Side-chain replacements in a minibinder against DOPA 4,5-dioxygenase

The target was DOPA 4,5-dioxygenase from Dimargaritaceae.

Target sequence: MASATIFPSPIAAYDIHVYFDHTNVDQTQIAQQFHAHIAKTFPNLRLFGLCRGPVGPHVTGMFQGIIGTPEEFGAVVPWLTLNRRGLSILLHPHTGDDVADHSIYAIWIGDQMPINLDVLRRLRH

Starting binder sequence: MDEKLKKILEELLEMDPETGFEGFQEVHEIYNENGKLSESIKEIFSEYFVKFDRRYVESKFQQ

Computed backbone of the complex, before any changes:
């Protein structure tokens, strides 16, 4: 049996979005600490800095990572379940259907958060 | 004001996808730190975020 080295079509990658209340200083600090912990644990993971306010479909502060391979998925996702410090995490594929990716294909670690699907519907190509 | 931001974001879209997306996030954080995220500015950032994110993933991970 060959191990998968790429995601099954049509999945190009997975995004992770870690949400935090950007108006709360303590939760923002928790998010910064968690971000640093991810970066140290997974130095090859693509990880962007904190967005300290709503942007795109995301209605609170968040930071984003991108999981590019099934191997990364299998290492990162279980670790997130144990180490998320109470923060909610959206894990969604990139399939070419942004609305579905943020809704019916979405995986939540922790509490589900509201997602602004309207911005995605306006930008359908 | 809004046209200046759109011009900056369009220039970032002309850069390579990784550099452009990082630049987007830096510009967004500058606006946030300076208290300039009015509702109209947030809408501009939200629409461009989707463009930068799509472009980045398509360039790095598209099969």
């Amino acid at each position: 049996m060959a191990s998968a080295t790429i995601f099954p079509s049509p999945i190009a990658a997975y995004d992770i979005h870690v949400y935090f209340d950007h108006t709360n200083v303590d939760q923002t600090q928790i998010a910064q600490q968690f971000h640093a912990h991810i970066a140290k644990t997974f130095p090859n993971l693509r990880l962007f800095g904190l967005c300290r306010g709503p942007v795109g479909p995301h209605v609170t502060g968040m930071f984003q990572g991108i999981i590019g391979t099934p191997e990364e998925f299998g290492a990162v996702v279980p670790w997130l379940t144990l180490n998320r410090r109470g923060l909610s995490i959206l894990l969604h594929p990139h399939t070419g259907d942004d609305v579905a990716d943020h809704s019916i294909y979405a995986i939540w670690i922790g509490d589900q958060m509201p997602i602004n699907l309207d911005v995605l519907r306006r930008l359908r190509h | 004001m809004d046209e200046k931001l759109k011009k900056i974001l369009e220039e970032l879209l002309e850069m390579d996808p990784e550099t452009g997306f990082e630049g987007f996030q830096e510009v967004h954080e500058i606006y946030n730190e300076n208290g300039k995220l009015s509702e109209s500015i947030k809408e501009i950032f939200s629409e461009y975020f989707v463009k930068f994110d799509r472009r980045y993933v398509e360039s790095k991970f598209q099969q």

All structures and outcomes here were computed rather than measured, so they are plausible predictions that remain untested.

The first candidate changed glutamate 22 to tryptophan in the binder's second helix, where the glutamate formed a salt bridge with the target's Arg46. It came out behind in the prediction, and the starting design was kept. The variant could not be placed on the target with confidence, so its contacts were unknown. Perhaps the indole was too bulky for this spot.

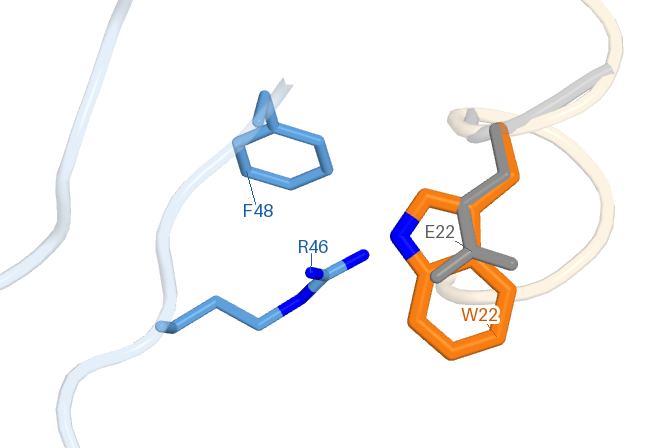
Glutamate 22 to tryptophan, laid onto the earlier pose, with the old side chain gray, the new one orange, and target residues Arg46 and Phe48 blue. Here and below, any dashes link polar atoms that lie close in one sampled model; a bond that most other predictions lack is treated as absent in the text.

The next candidate combined histidine 28 to phenylalanine in the second helix with phenylalanine 49 to tyrosine in the third. His28 only grazed the target loop around Gly53 and Val55, while Phe49 lay against the target's Val55 through His58 and Met62. Predicted binding was greatly improved, and this became the best design so far. Phe28 settled on Gly53 and Val55, and Tyr49 kept the old packing while adding hydrogen bonds to the target's His58 and Gln64. The binder's Glu29 and Asn32 also hydrogen-bonded to the backbone of target Arg52. A fuller grip on this loop probably helped, though neither replacement could be credited alone.

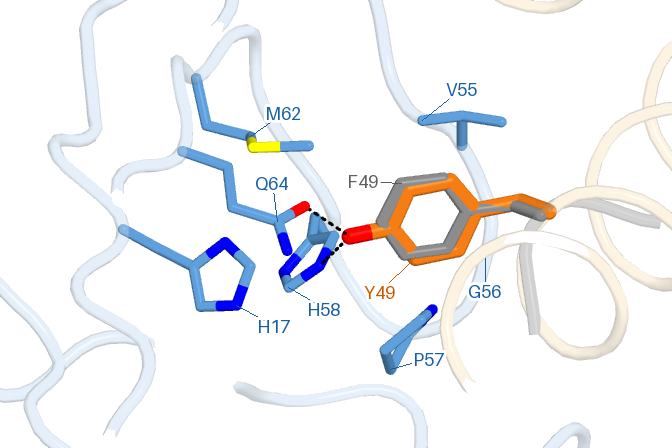
Phenylalanine 49 to tyrosine, with target residues Val55 through His58, Met62 and Gln64.

In the third helix, a reversal of tyrosine 49 to phenylalanine was paired with tyrosine 56 to glutamate. Tyr49 had the contacts just described, and Tyr56 rested on the target's Arg46, Phe48 and Ile66, hydrogen-bonding to the arginine. The pair ranked lower. Phe49 kept its packing without the hydrogen bonds, and Glu56 made a salt bridge to Arg46 while still touching Phe48 and Ile66. The new charge pair apparently did not make up for losing one or both tyrosines.

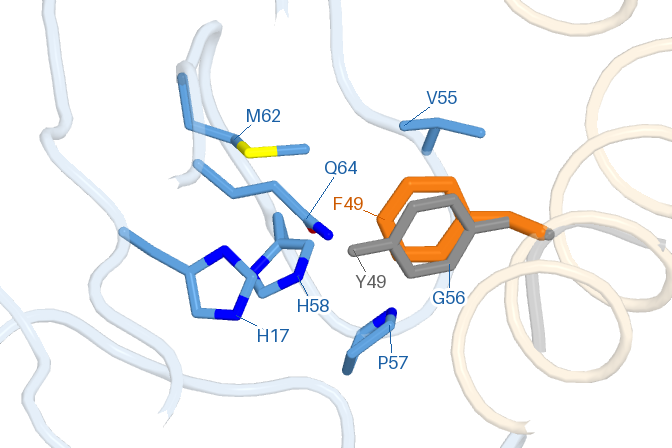
Tyrosine 49 to phenylalanine, with target residues Val55 through His58, Met62 and Gln64.

Arginine 54 to tyrosine replaced a third-helix residue that formed a salt bridge with the target's Asp98, leaned on Leu123 and hydrogen-bonded to that leucine's backbone. This candidate was predicted to bind worse. Tyr54 merely brushed Asp98, and a rigid ring may have been awkward to accommodate beside that carboxylate.

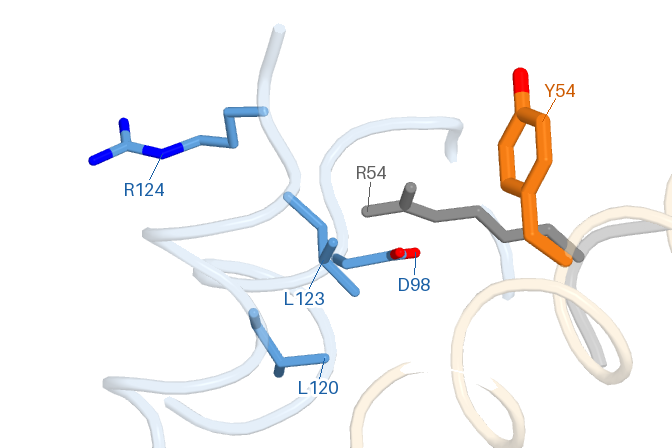
Arginine 54 to tyrosine, near the target's Asp98, Leu120 and Leu123.

Another candidate changed arginine 54 to alanine, along with phenylalanine 21 to glutamine in the second helix. The arginine held Asp98 and Leu123 as before, and Phe21 lay against the target's Phe48. Predicted binding was essentially unchanged, and neither replacement was kept. Gln21 still touched Phe48, Ala54 made no lasting contact, and the binder's Tyr49 lost its hydrogen bond to Gln64. Unless the glutamine compensated, the arginine's contacts were dispensable, suggesting that Tyr54 had suffered from its own bulk.

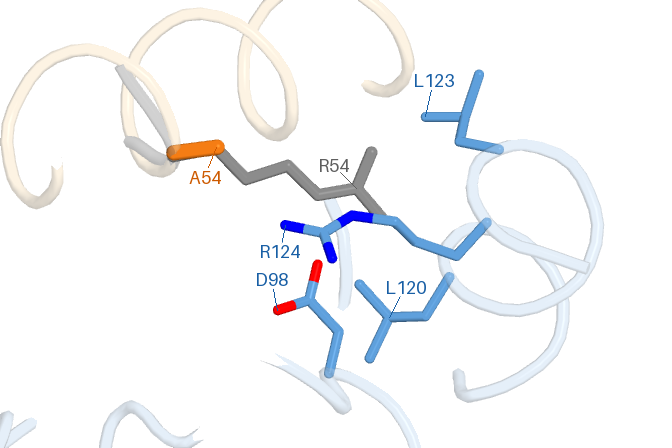
Arginine 54 to alanine, near the target's Asp98, Leu120 and Leu123.

Glutamine 25 to arginine came with phenylalanine 61 to tryptophan. Gln25, in the second helix, touched the target's Phe48 and Cys51, while Phe61, late in the third, covered its Ala12, Ala13, Ile66 and Gly68. The candidate ranked about level with the best design so far and was set aside. Arg25 additionally reached target Gly49, the binder's Glu22 met Phe48, and Trp61 covered the same patch as before. The larger side chains seemed to fit without adding much.

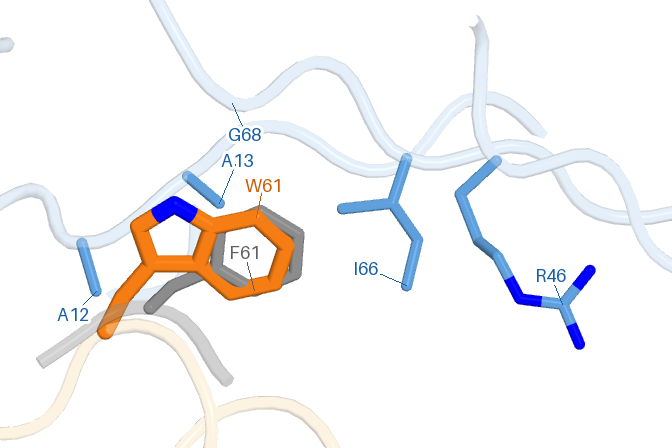
Phenylalanine 61 to tryptophan, with the target's Ala12, Ala13, Ile66 and Gly68.

Glutamate 47 to leucine and valine 50 to phenylalanine altered neighboring turns of the third helix. Glu47 formed a salt bridge with the target's Arg122 and touched Leu123, and Val50 sat against Leu120 and Leu123. Predicted binding was sharply reduced. Leu47 retained only the Leu123 contact, whereas Phe50 extended its reach to the target's Gly56, Pro57 and Val119. The ring may have crowded the space between the target's loop and helix, although the accompanying replacement left the cause uncertain.

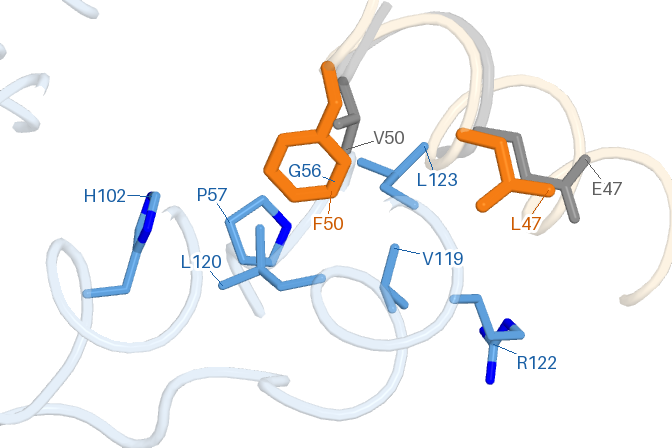
Valine 50 to phenylalanine and glutamate 47 to leucine, with target residues including Gly56, Pro57, Leu120, Arg122 and Leu123.

Glutamate 47 to isoleucine then changed that same partner of Arg122 and Leu123 on its own. It made no appreciable difference to the prediction and was not adopted. Ile47 lay against Leu123 without the salt bridge. That bridge therefore looked expendable, making Phe50 the likelier culprit in the preceding candidate, though leucine itself was not tested alone.

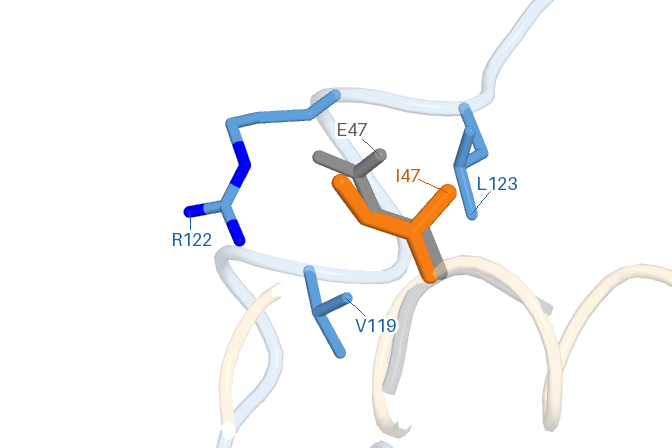
Glutamate 47 to isoleucine, beside the target's Val119, Arg122 and Leu123.

The following candidate joined glutamate 47 to isoleucine with phenylalanine 61 to tyrosine. The glutamate engaged Arg122 and Leu123, and the phenylalanine covered the target patch around Ala12 and Ile66. This combination came out ahead in the prediction, and both replacements were carried forward. Ile47 again touched Leu123, and Tyr61 kept the phenylalanine's partners. Since isoleucine alone had been neutral, the gain probably came from the tyrosine, at least in this pairing, but no new contact explained it.

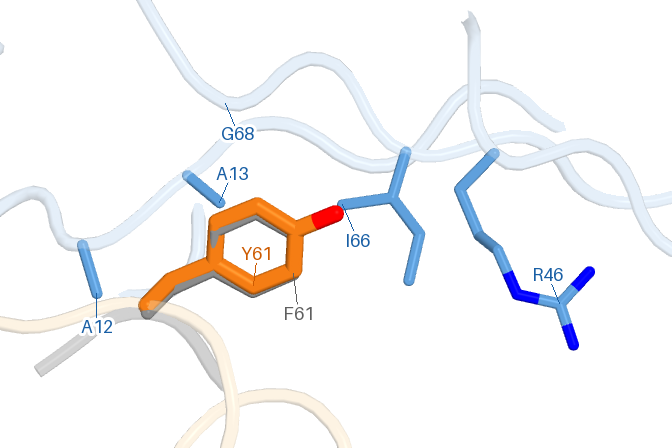
Phenylalanine 61 to tyrosine, with the target's Ala12, Ala13, Ile66 and Gly68.

Phenylalanine 21 to tyrosine was tried with valine 57 to serine. Phe21 rested on the target's Phe48, and Val57, in the third helix, on its His94. The candidate ranked lower. Tyr21 stayed on Phe48 and hydrogen-bonded to target Gln64, while Ser57 hydrogen-bonded to His94. Elsewhere the binder gained some packing, but its Glu22 and Tyr56 lost their polar links to Arg46, and its Asp53 lost a hydrogen bond to Gln64. The new bonds may have come at the expense of better ones.

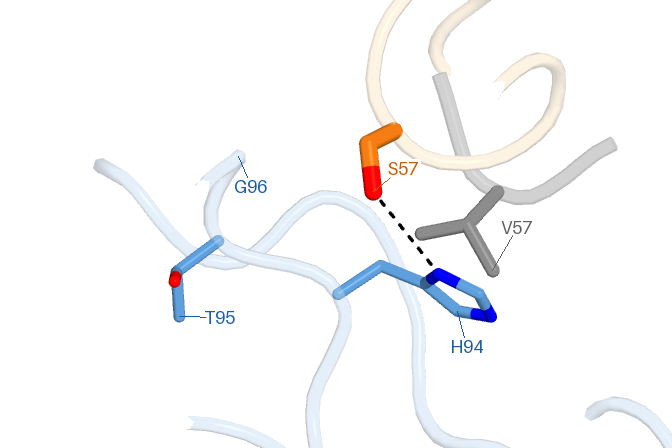
Valine 57 to serine, with the old binder laid onto the new pose near the target's His94, Thr95 and Gly96.

Phenylalanine 52 to leucine changed a third-helix residue with no consistent target contact. Predicted binding stayed about the same, and the phenylalanine was retained. Leucine did not engage the target either, as might be expected of a hydrophobic exchange outside the interface.

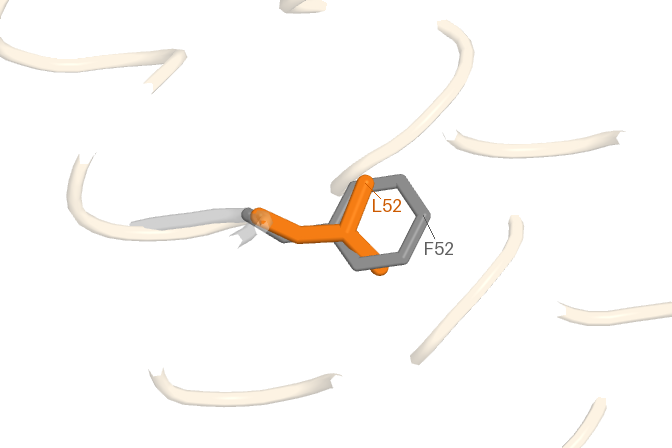
Phenylalanine 52 to leucine, with no target residue near enough to draw.

Next came tyrosine 49 to isoleucine with glutamine 63 to glutamate. Tyr49 lay along the target's Val55 loop and hydrogen-bonded to His58 and Gln64. Gln63, at the binder's C-terminus, touched target Pro10 through Ala12 and hydrogen-bonded to the backbone of Phe7 and Ile11. The prediction was roughly a tie, so the best design so far stood. Ile49 touched only Val55, Glu63 had no stable partner, and the binder's Phe24 left Val55, while its Glu22 and Gln62 picked up Phe48 and Ala12, respectively. The contacts did not explain why such losses cost so little.

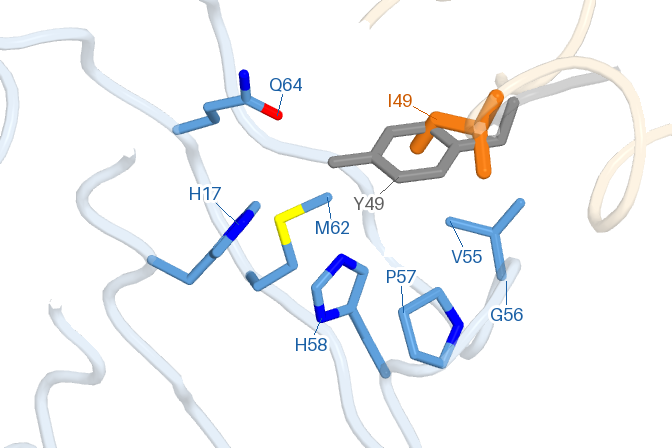
Tyrosine 49 to isoleucine, with target residues Val55 through His58, Met62 and Gln64.

Tyrosine 61 to methionine and glutamine 63 to isoleucine replaced both the ring over the target's Ala12 and Ile66 patch and the residue holding its N-terminal stretch. This candidate was predicted to bind worse. Met61 reached only Ala12, and Ile63 found no steady partner. Because the Gln63 contacts had just been lost without evident penalty, removal of the ring seemed the likelier cause, though it was not isolated.

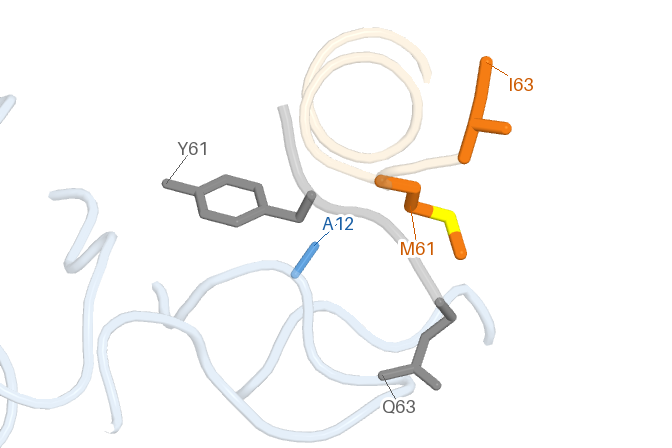
Tyrosine 61 to methionine and glutamine 63 to isoleucine, with the old binder laid onto the new pose near the target's Ala12.

Serine 46 to threonine added a methyl group where the third helix sat against the target's Gly56 and hydrogen-bonded to its backbone. Predicted binding was reduced. Thr46 preserved both interactions and also touched target Val119, so no lost contact accounted for the result. A beta-branched side chain may have suited this close approach, or the helix itself, less well.

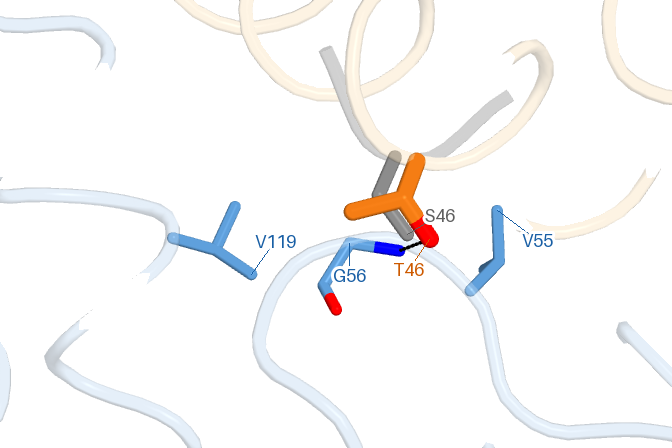
Serine 46 to threonine, beside the target's Val55, Gly56 and Val119.

Phenylalanine 45 to tryptophan accompanied aspartate 53 to phenylalanine, both in the third helix. Phe45 only skimmed the target's Val55, while Asp53 hydrogen-bonded to Gln64 and lay close to the like charge of target Asp15. The pair came out far behind in the prediction. Trp45 remained marginal, and Phe53 pressed against Asp15, Gln64 and His94. Covering those polar groups with a ring that could not satisfy them was plausibly costly, although the tryptophan may have contributed.

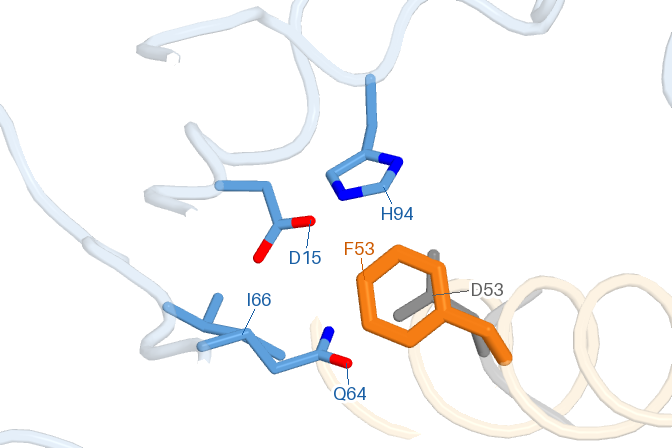
Aspartate 53 to phenylalanine, with the target's Asp15, Gln64, Ile66 and His94.

Aspartate 53 to lysine reversed the charge of that same residue, which faced Asp15 and bonded to Gln64. The candidate ranked higher and became the best design so far. Lys53 formed a salt bridge with Asp15 and still hydrogen-bonded to Gln64, though the binder's Tyr56 lost its packing against Arg46. Turning a repulsion into an attraction was the most likely source of the gain.

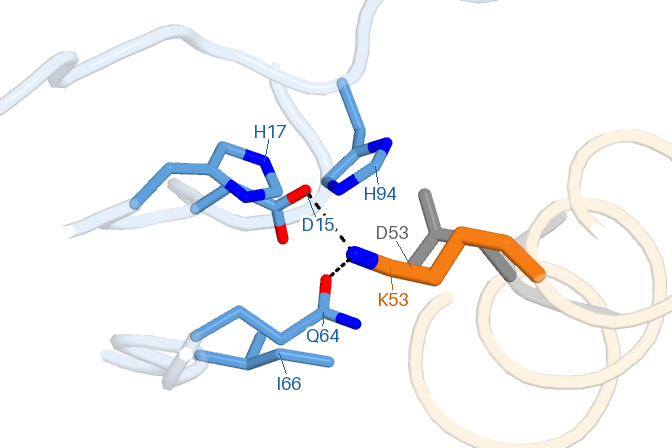
Aspartate 53 to lysine, with the target's Asp15, His17, Gln64 and His94.

Lysine 51 to leucine altered a third-helix position that had no persistent partner on the target. Predicted binding was effectively unchanged, and the lysine stayed. Leu51 made no lasting contact either, so its nonpolar surface presumably had nothing on the target to bury against.

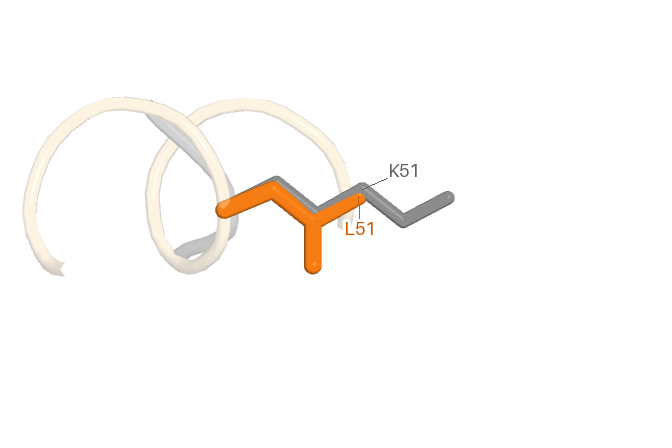
Lysine 51 to leucine, with no target residue near enough to draw.

Glutamate 22 to leucine and glutamate 29 to aspartate both fell in the second helix. Glu22 paired with the target's Arg46, while Glu29 touched Cys51 and Arg52 and hydrogen-bonded to the latter's backbone. The candidate ranked about the same and was not kept. Leu22 lay against Phe48, Asp29 only grazed target Leu50, and the binder's Asn32 bonded to the Arg52 backbone. These new interactions may have offset the lost ones.

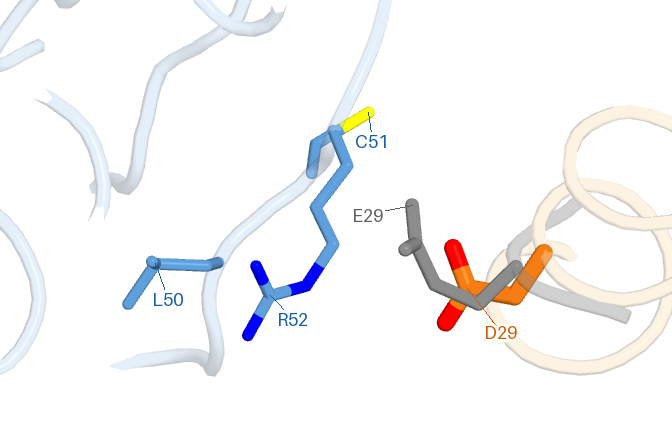
Glutamate 29 to aspartate, near the target's Leu50, Cys51 and Arg52.

The best design overall carried histidine 28 to phenylalanine, glutamate 47 to isoleucine, phenylalanine 49 to tyrosine, aspartate 53 to lysine and phenylalanine 61 to tyrosine. It was predicted to bind far better than the starting design, and its interface was modelled with confidence.

Final binder sequence: MDEKLKKILEELLEMDPETGFEGFQEVFEIYNENGKLSESIKEIFSIYYVKFKRRYVESKYQQ

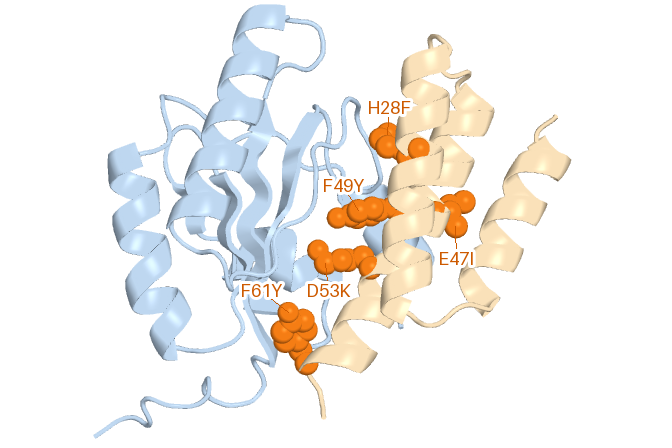
The whole final complex, with the target pale blue, the binder pale orange and the side chains that differ from the start as orange spheres.

Taken together, the predictions favored a binder that gripped the target's loop from Cys51 to His58 with its second and third helices. Phenylalanine at binder position 28 and tyrosine at 49 jointly gave the largest gain, although isoleucine at 49 was tolerated in one pairing. The predictions also favored a positive charge at 53 opposite the target's Asp15, and an aromatic ring at 61, preferably tyrosine, over Ala12, Ala13, Ile66 and Gly68. Serine was preferred to threonine at 46, and paired replacements suggested keeping the binder's Val50, Tyr56 and Val57.

The salt bridges from binder positions 22, 47 and 54 appeared negotiable, and leucine at 51 or 52 offered nothing. What the predictions disfavored was mostly misplaced bulk: tryptophan at 22, tyrosine at 54 and, on the evidence of pairs, phenylalanine at 50 or 53. Matching the target's local shape and charge seemed to count for more than simply touching more of it.